# Editing a nanobody against HypA

Target, the bacterial hydrogenase maturation factor HypA: MHELPLTKSILEMAIKYAQRTDSRKVVTIVLRLGALRDIKKEWIQHYFNYISKGTIAEDAEILIIPDPIVCRCNDCGKDFEIDRDGYACEEILCPNCSTRNYTLISGTKFQIEGIEVI

Starting nanobody: QVQLQESGGGLVQAGGSLRLSCTYSGQTSDLFRFGWFRQAPGKERETVATIRRYKGSTQYADAVKGRFTISRDNAKDTVYLEMNSLKPEDTAVYYCASRYLFSRLDEYDNWGQGTQVTVSS

This is the structural model for those sequences.
Amino acid sequence: MHELPLTKSILEMAIKYAQRTDSRKVVTIVLRLGALRDIKKEWIQHYFNYISKGTIAEDAEILIIPDPIVCRCNDCGKDFEIDRDGYACEEILCPNCSTRNYTLISGTKFQIEGIEVI
Amino acid sequence: QVQLQESGGGLVQAGGSLRLSCTYSGQTSDLFRFGWFRQAPGKERETVATIRRYKGSTQYADAVKGRFTISRDNAKDTVYLEMNSLKPEDTAVYYCASRYLFSRLDEYDNWGQGTQVTVSS
């Protein structure tokens, strides 16, 4: 469970950005979150609210944009998206050629993509 | 750079309607918010409506709530302002503006040239 260290990193980067821009408050933090990460997005906001108290980032909205699970078939070269729920329940095959020979190309991001301040 | 171009302004009678369009082009991947602003002669420019690129959140000035609607068409790279029940007080030059992902809420980085809206009584 890595939610707390990750949430602390988000807070630190947002405060640094606000300080660098001589701002008085962080309003929104835009976070790209990989669908493969075992992180509950509602918990990120809850943990952030707790650790941000007393800072210029107190209660900033964490706007989460998903980084979908995308694979590239090594046999046919086509990209295909995997539903996380389907991944847990079914064997995943390339929809074009039914091979298991594919490479993960997205779904693991965890990065700040934007910060709004005042 | 990002370019914004407004269109759809004109003269309309009180109670009428107009739709303003703002087409954006250039390096648009980092744009996060869009807004419509207006400036009447002798007055400071004021916010009319804003829309967030992701999750569609909108905000409106009190003077236009219930009469104006901001919307966005991602496929056409266009932001709209639908203005209904227009009043003479809505007469102004209307500007489209955009803000980047890393920005201050009260600062818009890119501005159009403006389009005149005149509402006659």
């Amino acid at each position: 469970m890595h939610e707390l260290p990750l949430t602390k990193s988000i807070l630190e980067m947002a405060i640094k950005y606000a300080q660098r821009t001589d701002s008085r408050k962080v309003v929104t933090i835009v976070l790209r979150l990989g669908a493969l990460r075992d992180i509950k997005k509602e918990w990120i906001q809850h943990y952030f609210n707790y650790i941000s108290k007393g800072t210029i980032a107190e209660d900033a909205e964490i706007l989460i944009i998903p980084d979908p699970i995308v694979c590239r078939c090594n046999d046919c070269g086509k990209d295909f998206e995997i539903d996380r729920d389907g991944y847990a329940c079914e064997e995943i095959l390339c929809p074009n050629c039914s091979t298991r020979n594919y490479t993960l190309i997205s779904g693991t991001k965890f990065q700040i993509e934007g910060i709004e301040v005042i | 750079q990002v370019q914004l171009q407004e269109s759809g302004g004109g003269l309309v009678q009180a109670g009428g309607s107009l739709r303003l369009s703002c087409t954006y082009s250039g390096q648009t991947s980092d744009l996060f918010r869009f807004g419509w602003f207006r400036q009447a002669p002798g007055k400071e420019r004021e916010t009319v409506a804003t829309i967030r690129r992701y999750k569609g959140s909108t905000q409106y000035a009190d003077a236009v709530k219930g009469r104006f609607t901001i919307s966005r068409d991602n496929a056409k790279d266009t932001v709209y302002l639908e203005m209904n029940s227009l009043k003479p007080e809505d007469t102004a030059v209307y500007y489209c503006a955009s803000r980047y992902l890393f920005s201050r809420l009260d600062e818009y980085d890119n501005w159009g040239q403006g389009t005149q809206v005149t509402v006659s009584s």

The site is a strand surface including target V30, L63, I65 and I112 through I118, beside helical Y17 and T21. The nanobody's CDR3 pairs with the I115–V117 backbone, with CDR1 and CDR2 alongside. Numbering runs sequentially along each chain, not by an antibody scheme.

Every structure and outcome here is computed, so effects on binding are plausible estimates rather than measurements. Each round edits the current lead, initially the starting nanobody, and is compared with it.

## Round 1: S57P and F102I

Binder S57 has no lasting contact, while F102 lies against target Y17 and I112 through I115. What do proline and isoleucine do here?

Prediction: The pair is predicted to diminish binding and is dropped. No reliable placement emerges. Isoleucine may cover less surface than the ring, or proline may distort CDR2.

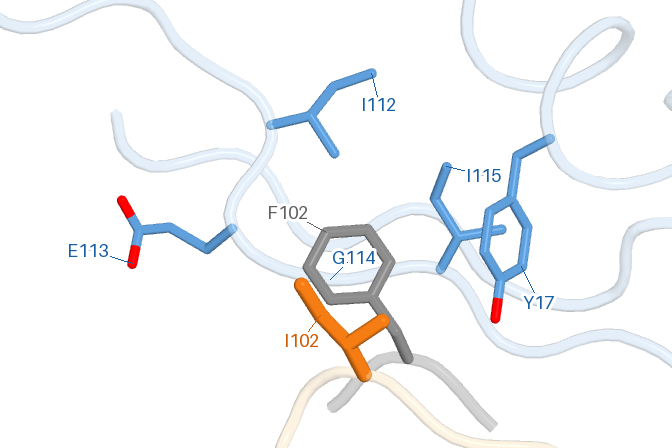
F102I beside target Y17 and I112–I115, with the old side chain gray, the new one orange and target residues blue. In every panel, a dashed line is a polar contact in that particular model; only those that persist from model to model count as bonds in the text.

## Round 2: F32Y and S103G

Binder F32 touches target V30, L63 and E116. S103 makes backbone hydrogen bonds to target Y17, I115 and V117. What follows from adding one hydroxyl and removing a side chain?

Prediction: These edits are predicted to stabilize the complex, and both carry forward. Each position keeps its contacts, though binder L101 leaves target G114 and L105 leaves V27. The contacts do not explain the gain.

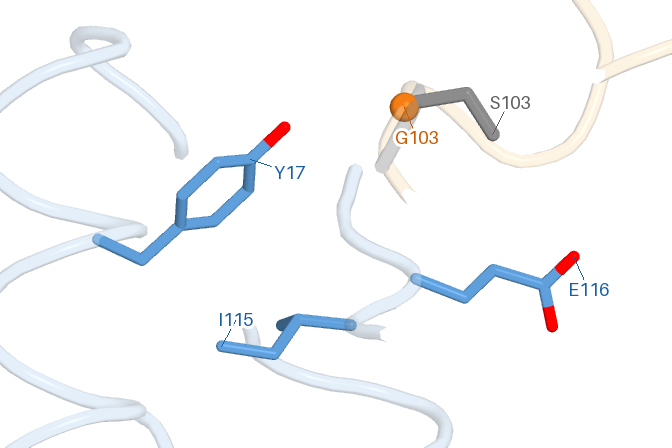
S103G with target Y17, I115 and E116.

## Round 3: Y54F and F102P

Binder Y54 rests on target I65, and F102 spans Y17 and I112 through I115. How do phenylalanine and proline compare?

Prediction: Binding is predicted to diminish sharply, and the current lead stays. The nanobody's position becomes uncertain. Proline removes the ring and constrains the pairing backbone, a likely cause, though Y54F may contribute.

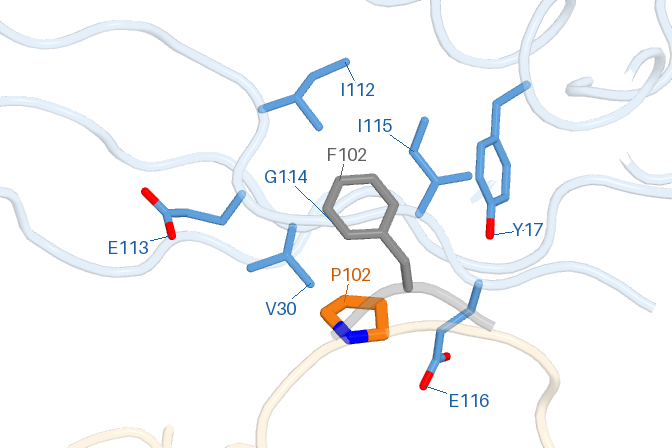
F102P with target Y17, V30 and I112–E116.

## Round 4: R52N and L105V

Binder R52 forms a salt bridge with target E61 and touches L63. L105 meets target I118 and pairs with V117's backbone. What happens when both shrink?

Prediction: The combination is predicted to boost binding and becomes the current lead. N52 has no stable contact, but binder K55 takes over the E61 bridge. V105 keeps its contacts and adds target E116, while binder R99 and R104 gain packing on E116 and S23, respectively. Valine's preference for strands may help, but neither edit is isolated.

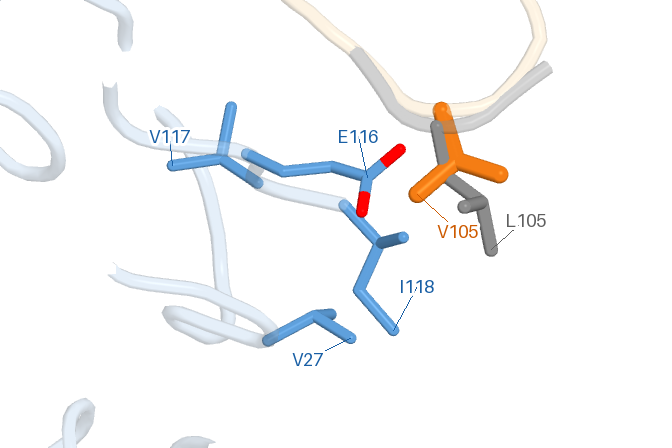
L105V with target V27 and E116–I118.

## Round 5: G103K

Binder G103 meets target Y17, I115 and V117 through its backbone. How does lysine fare?

Prediction: This edit is predicted to destabilize the complex severely and is discarded. The model finds no dependable arrangement. Serine and glycine both fit, suggesting too little room for a long side chain.

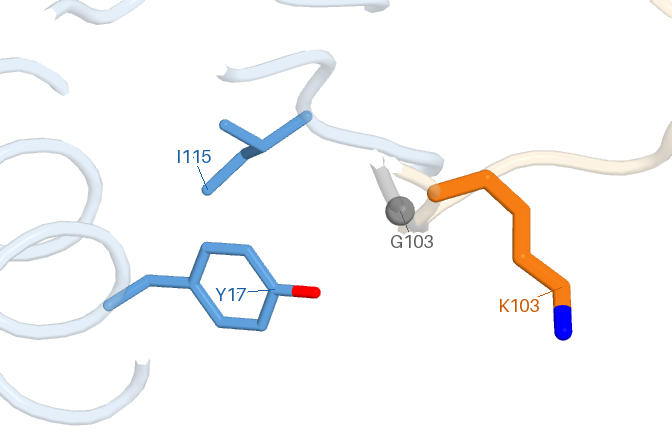
G103K with target Y17 and I115.

## Round 6: Y32V and N52M

Binder Y32 covers target V30 and L63, while N52 has no regular partner. What do two nonpolar replacements bring?

Prediction: Together they are predicted to diminish binding, so neither stays. M52 reaches target L63, but V32 only grazes V30, L63 and E116, and binder V105 loses I118. Valine is probably too short to replace the ring.

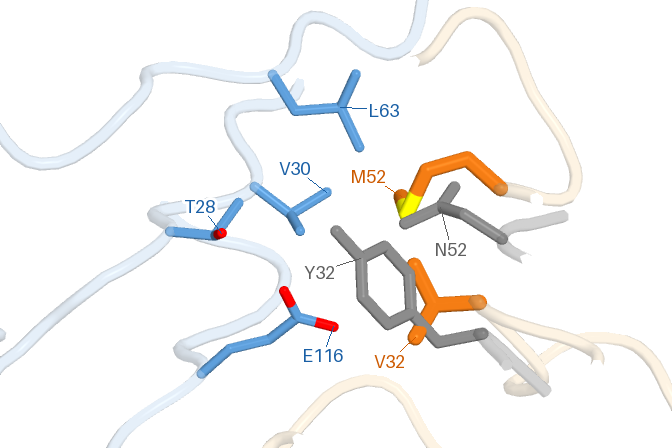
Y32V and N52M with target T28, V30, L63 and E116.

## Round 7: Y32V and F102L

Binder Y32 sits on target V30 and L63, and F102 on Y17 and I112 through I115. What if both become aliphatic?

Prediction: The complex is predicted to be strongly destabilized, and the pair is dropped. No convincing binding geometry remains. This exceeds the previous loss with Y32V, hinting at F102L, although position 52 also differs.

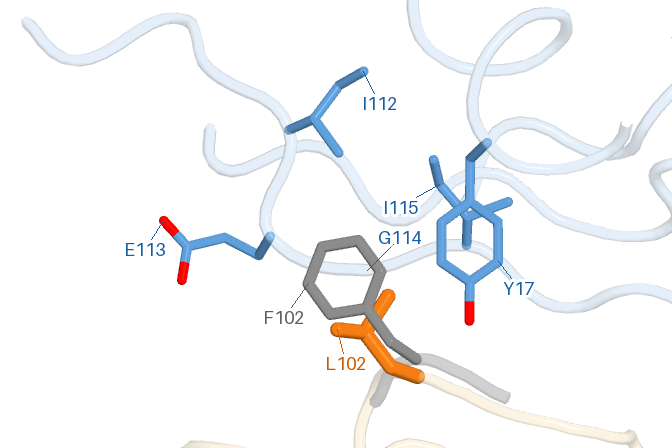
F102L with target Y17 and I112–I115.

## Round 8: Y32F and G103L

Binder Y32 contacts target V30 and L63, and G103 hydrogen-bonds to Y17, I115 and V117. What comes of phenylalanine and leucine?

Prediction: These changes are predicted to diminish binding greatly and are not kept. The docking is unresolved. Since the starting design accommodates F32, crowding by L103 is the likelier cause.

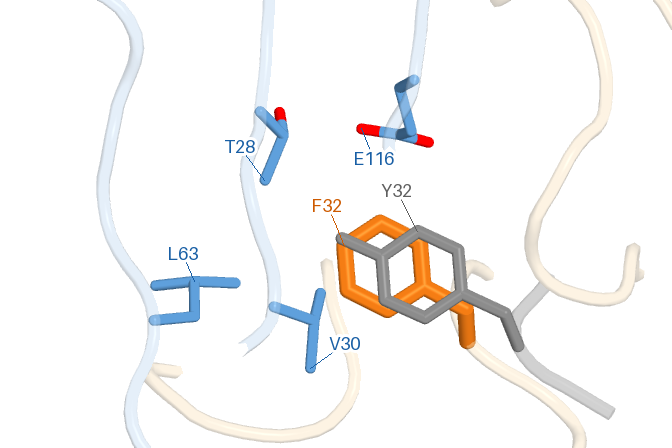
Y32F with target T28, V30, L63 and E116.

## Round 9: R33K

Binder R33 forms a salt bridge with target E116. Does it matter which residue supplies the charge?

Prediction: Lysine is predicted to boost binding and joins the current lead. The bridge persists, and binder R104 loses its packing on target S23. These contacts offer no clear reason for the improvement.

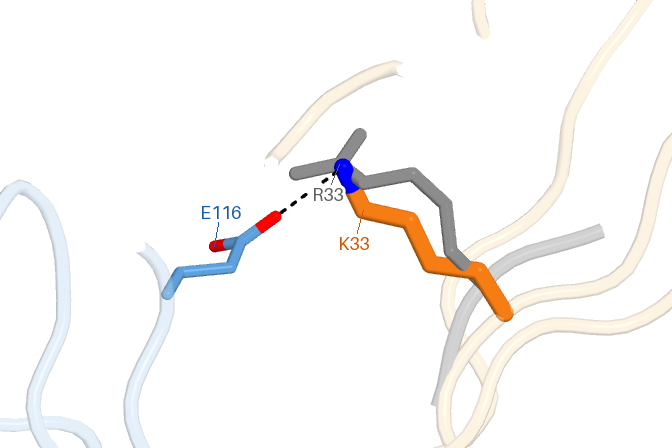
R33K with target E116.

## Round 10: Y54N

Binder Y54 lies on target I65. What does a small amide do in its place?

Prediction: The swap is predicted to destabilize the complex substantially and is dropped. N54 merely brushes target L63. Binder Y32 loses L63, K55 loses both L63 and E61, and binder R53 approaches the similarly charged target R32. The ring probably holds CDR2 in position.

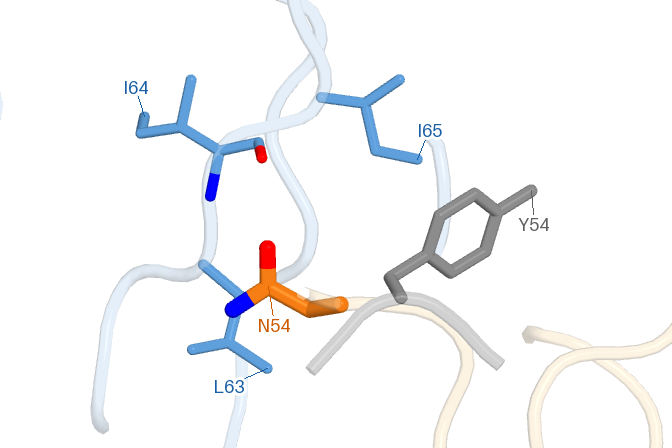
Y54N with target L63, I64 and I65.

## Round 11: Y100G and L101K

Binder Y100 has no persistent contact. L101 touches target V30 and E113 and pairs with I115's backbone. How do glycine and lysine change things?

Prediction: The pair is predicted to stabilize the complex and carries forward. K101 gives up V30 but keeps its other contacts and forms a salt bridge with E113, despite nearby positive target R32. G100 remains unengaged, and binder Y32 gains a hydrogen bond to target E116. The bridge plausibly helps, though glycine may also relax the loop.

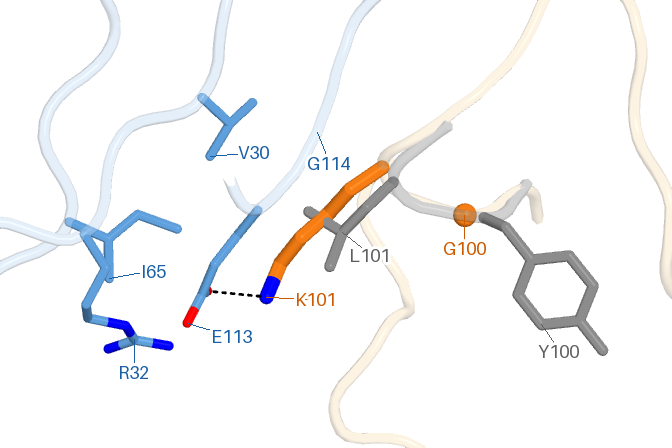
L101K and Y100G with target V30, R32, I65, E113 and G114.

## Round 12: K101S

Binder K101 bridges to target E113 while lying near target R32. What does neutral serine do between these charges?

Prediction: Serine is predicted to diminish binding, so lysine stays. S101 hydrogen-bonds to the backbones of E113 and I115 but loses the bridge and packing. Those apparently outweigh any repulsion from R32.

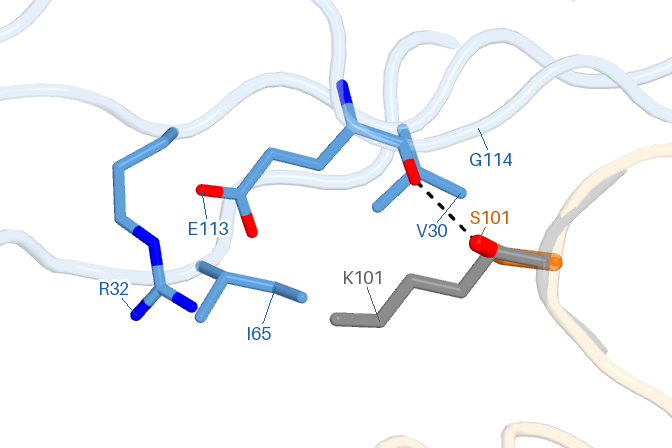
K101S with target V30, R32, I65, E113 and G114.

## Round 13: V105Y

Binder V105 touches target E116 and I118 and pairs with V117. How does a ring fare here?

Prediction: Tyrosine is predicted to destabilize the complex and is not kept. It preserves these contacts, but binder Y32 loses its packing on E116. The extra bulk may shift the fit.

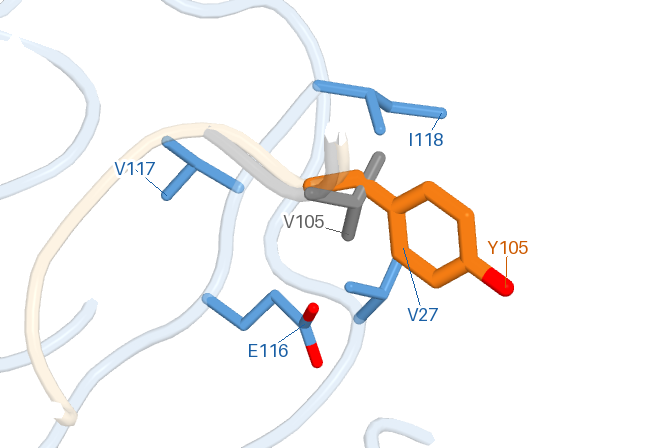
V105Y with target V27 and E116–I118.

## Round 14: R99N and F102L

Binder R99 packs and forms a salt bridge with target E116, while F102 covers Y17 and I112 through I115. What follows from asparagine and leucine?

Prediction: Binding is predicted to diminish steeply, leaving the current lead unchanged. The model cannot place the nanobody reliably. Losing the charge, the ring or both could be responsible.

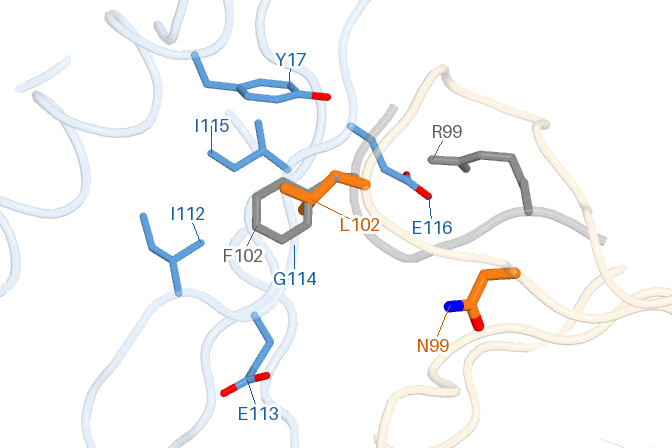
F102L and R99N with target Y17 and I112–E116.

## Round 15: R99K and F102L

Binder R99 again starts against target E116, and F102 against Y17 and I112 through I115. What if position 99 stays positive?

Prediction: This pair too is predicted to destabilize the complex severely and is discarded. Its placement is equally unsettled. F102L accompanies large losses with different partners, making it the main suspect, though it is never tested alone.

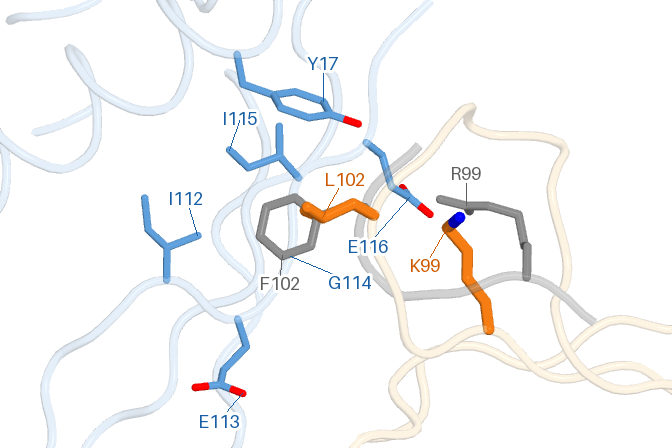
F102L and R99K with target Y17 and I112–E116.

## Round 16: Y54E and V105A

Binder Y54 meets target I65, and V105 meets E116, V117 and I118. What do glutamate and alanine do?

Prediction: The edits are predicted to diminish binding, and neither stays. E54 still touches I65, perhaps because it reaches farther than asparagine. A105 keeps E116 and V117 but loses I118, and binder Y32 loses its hold on E116. Reduced packing may explain the decline.

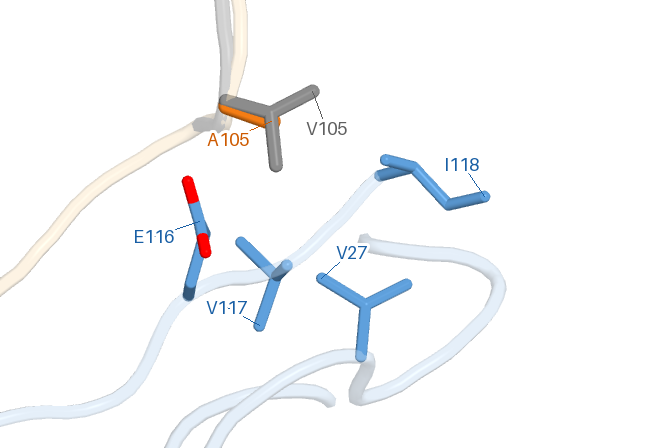
V105A with target V27 and E116–I118.

## The final design

The best design comes from round 11: QVQLQESGGGLVQAGGSLRLSCTYSGQTSDLYKFGWFRQAPGKERETVATINRYKGSTQYADAVKGRFTISRDNAKDTVYLEMNSLKPEDTAVYYCASRGKFGRVDEYDNWGQGTQVTVSS

It carries F32Y, R33K, R52N, Y100G, L101K, S103G and L105V. Its interface is modelled with confidence, and it is predicted to bind far better than the start.

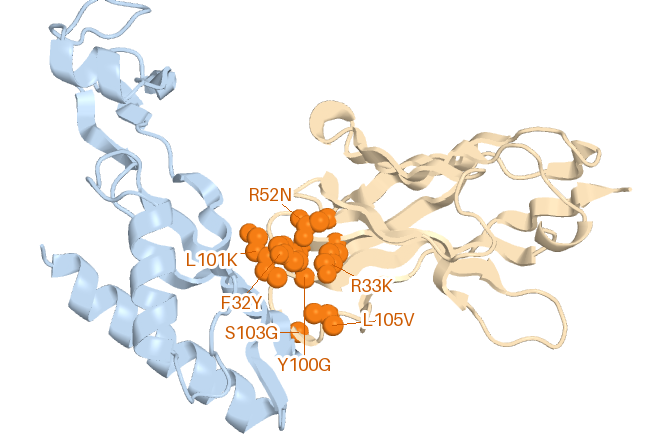
The final complex, with the target pale blue, the binder pale orange and side chains that differ from the start as orange spheres.

## What this target wants

The predictions favor a CDR3 paired with the backbone of target I115 and V117. Along it, they favor binder F102 against target Y17 and I112–I115, tiny G103, and compact V105 against target I118. Aromatic binder Y32 and Y54 cover target V30, L63 and I65.

Positive binder side chains suit the target's glutamates: K33 and R99 at E116, K55 at E61, and K101 at E113.

The predictions argue against bulk at binder 103, asparagine at 54, serine at 101 and tyrosine at 105. Replacing F102, removing the ring at 32 or shrinking 105 to alanine also looks unfavorable, although that evidence comes only from paired edits.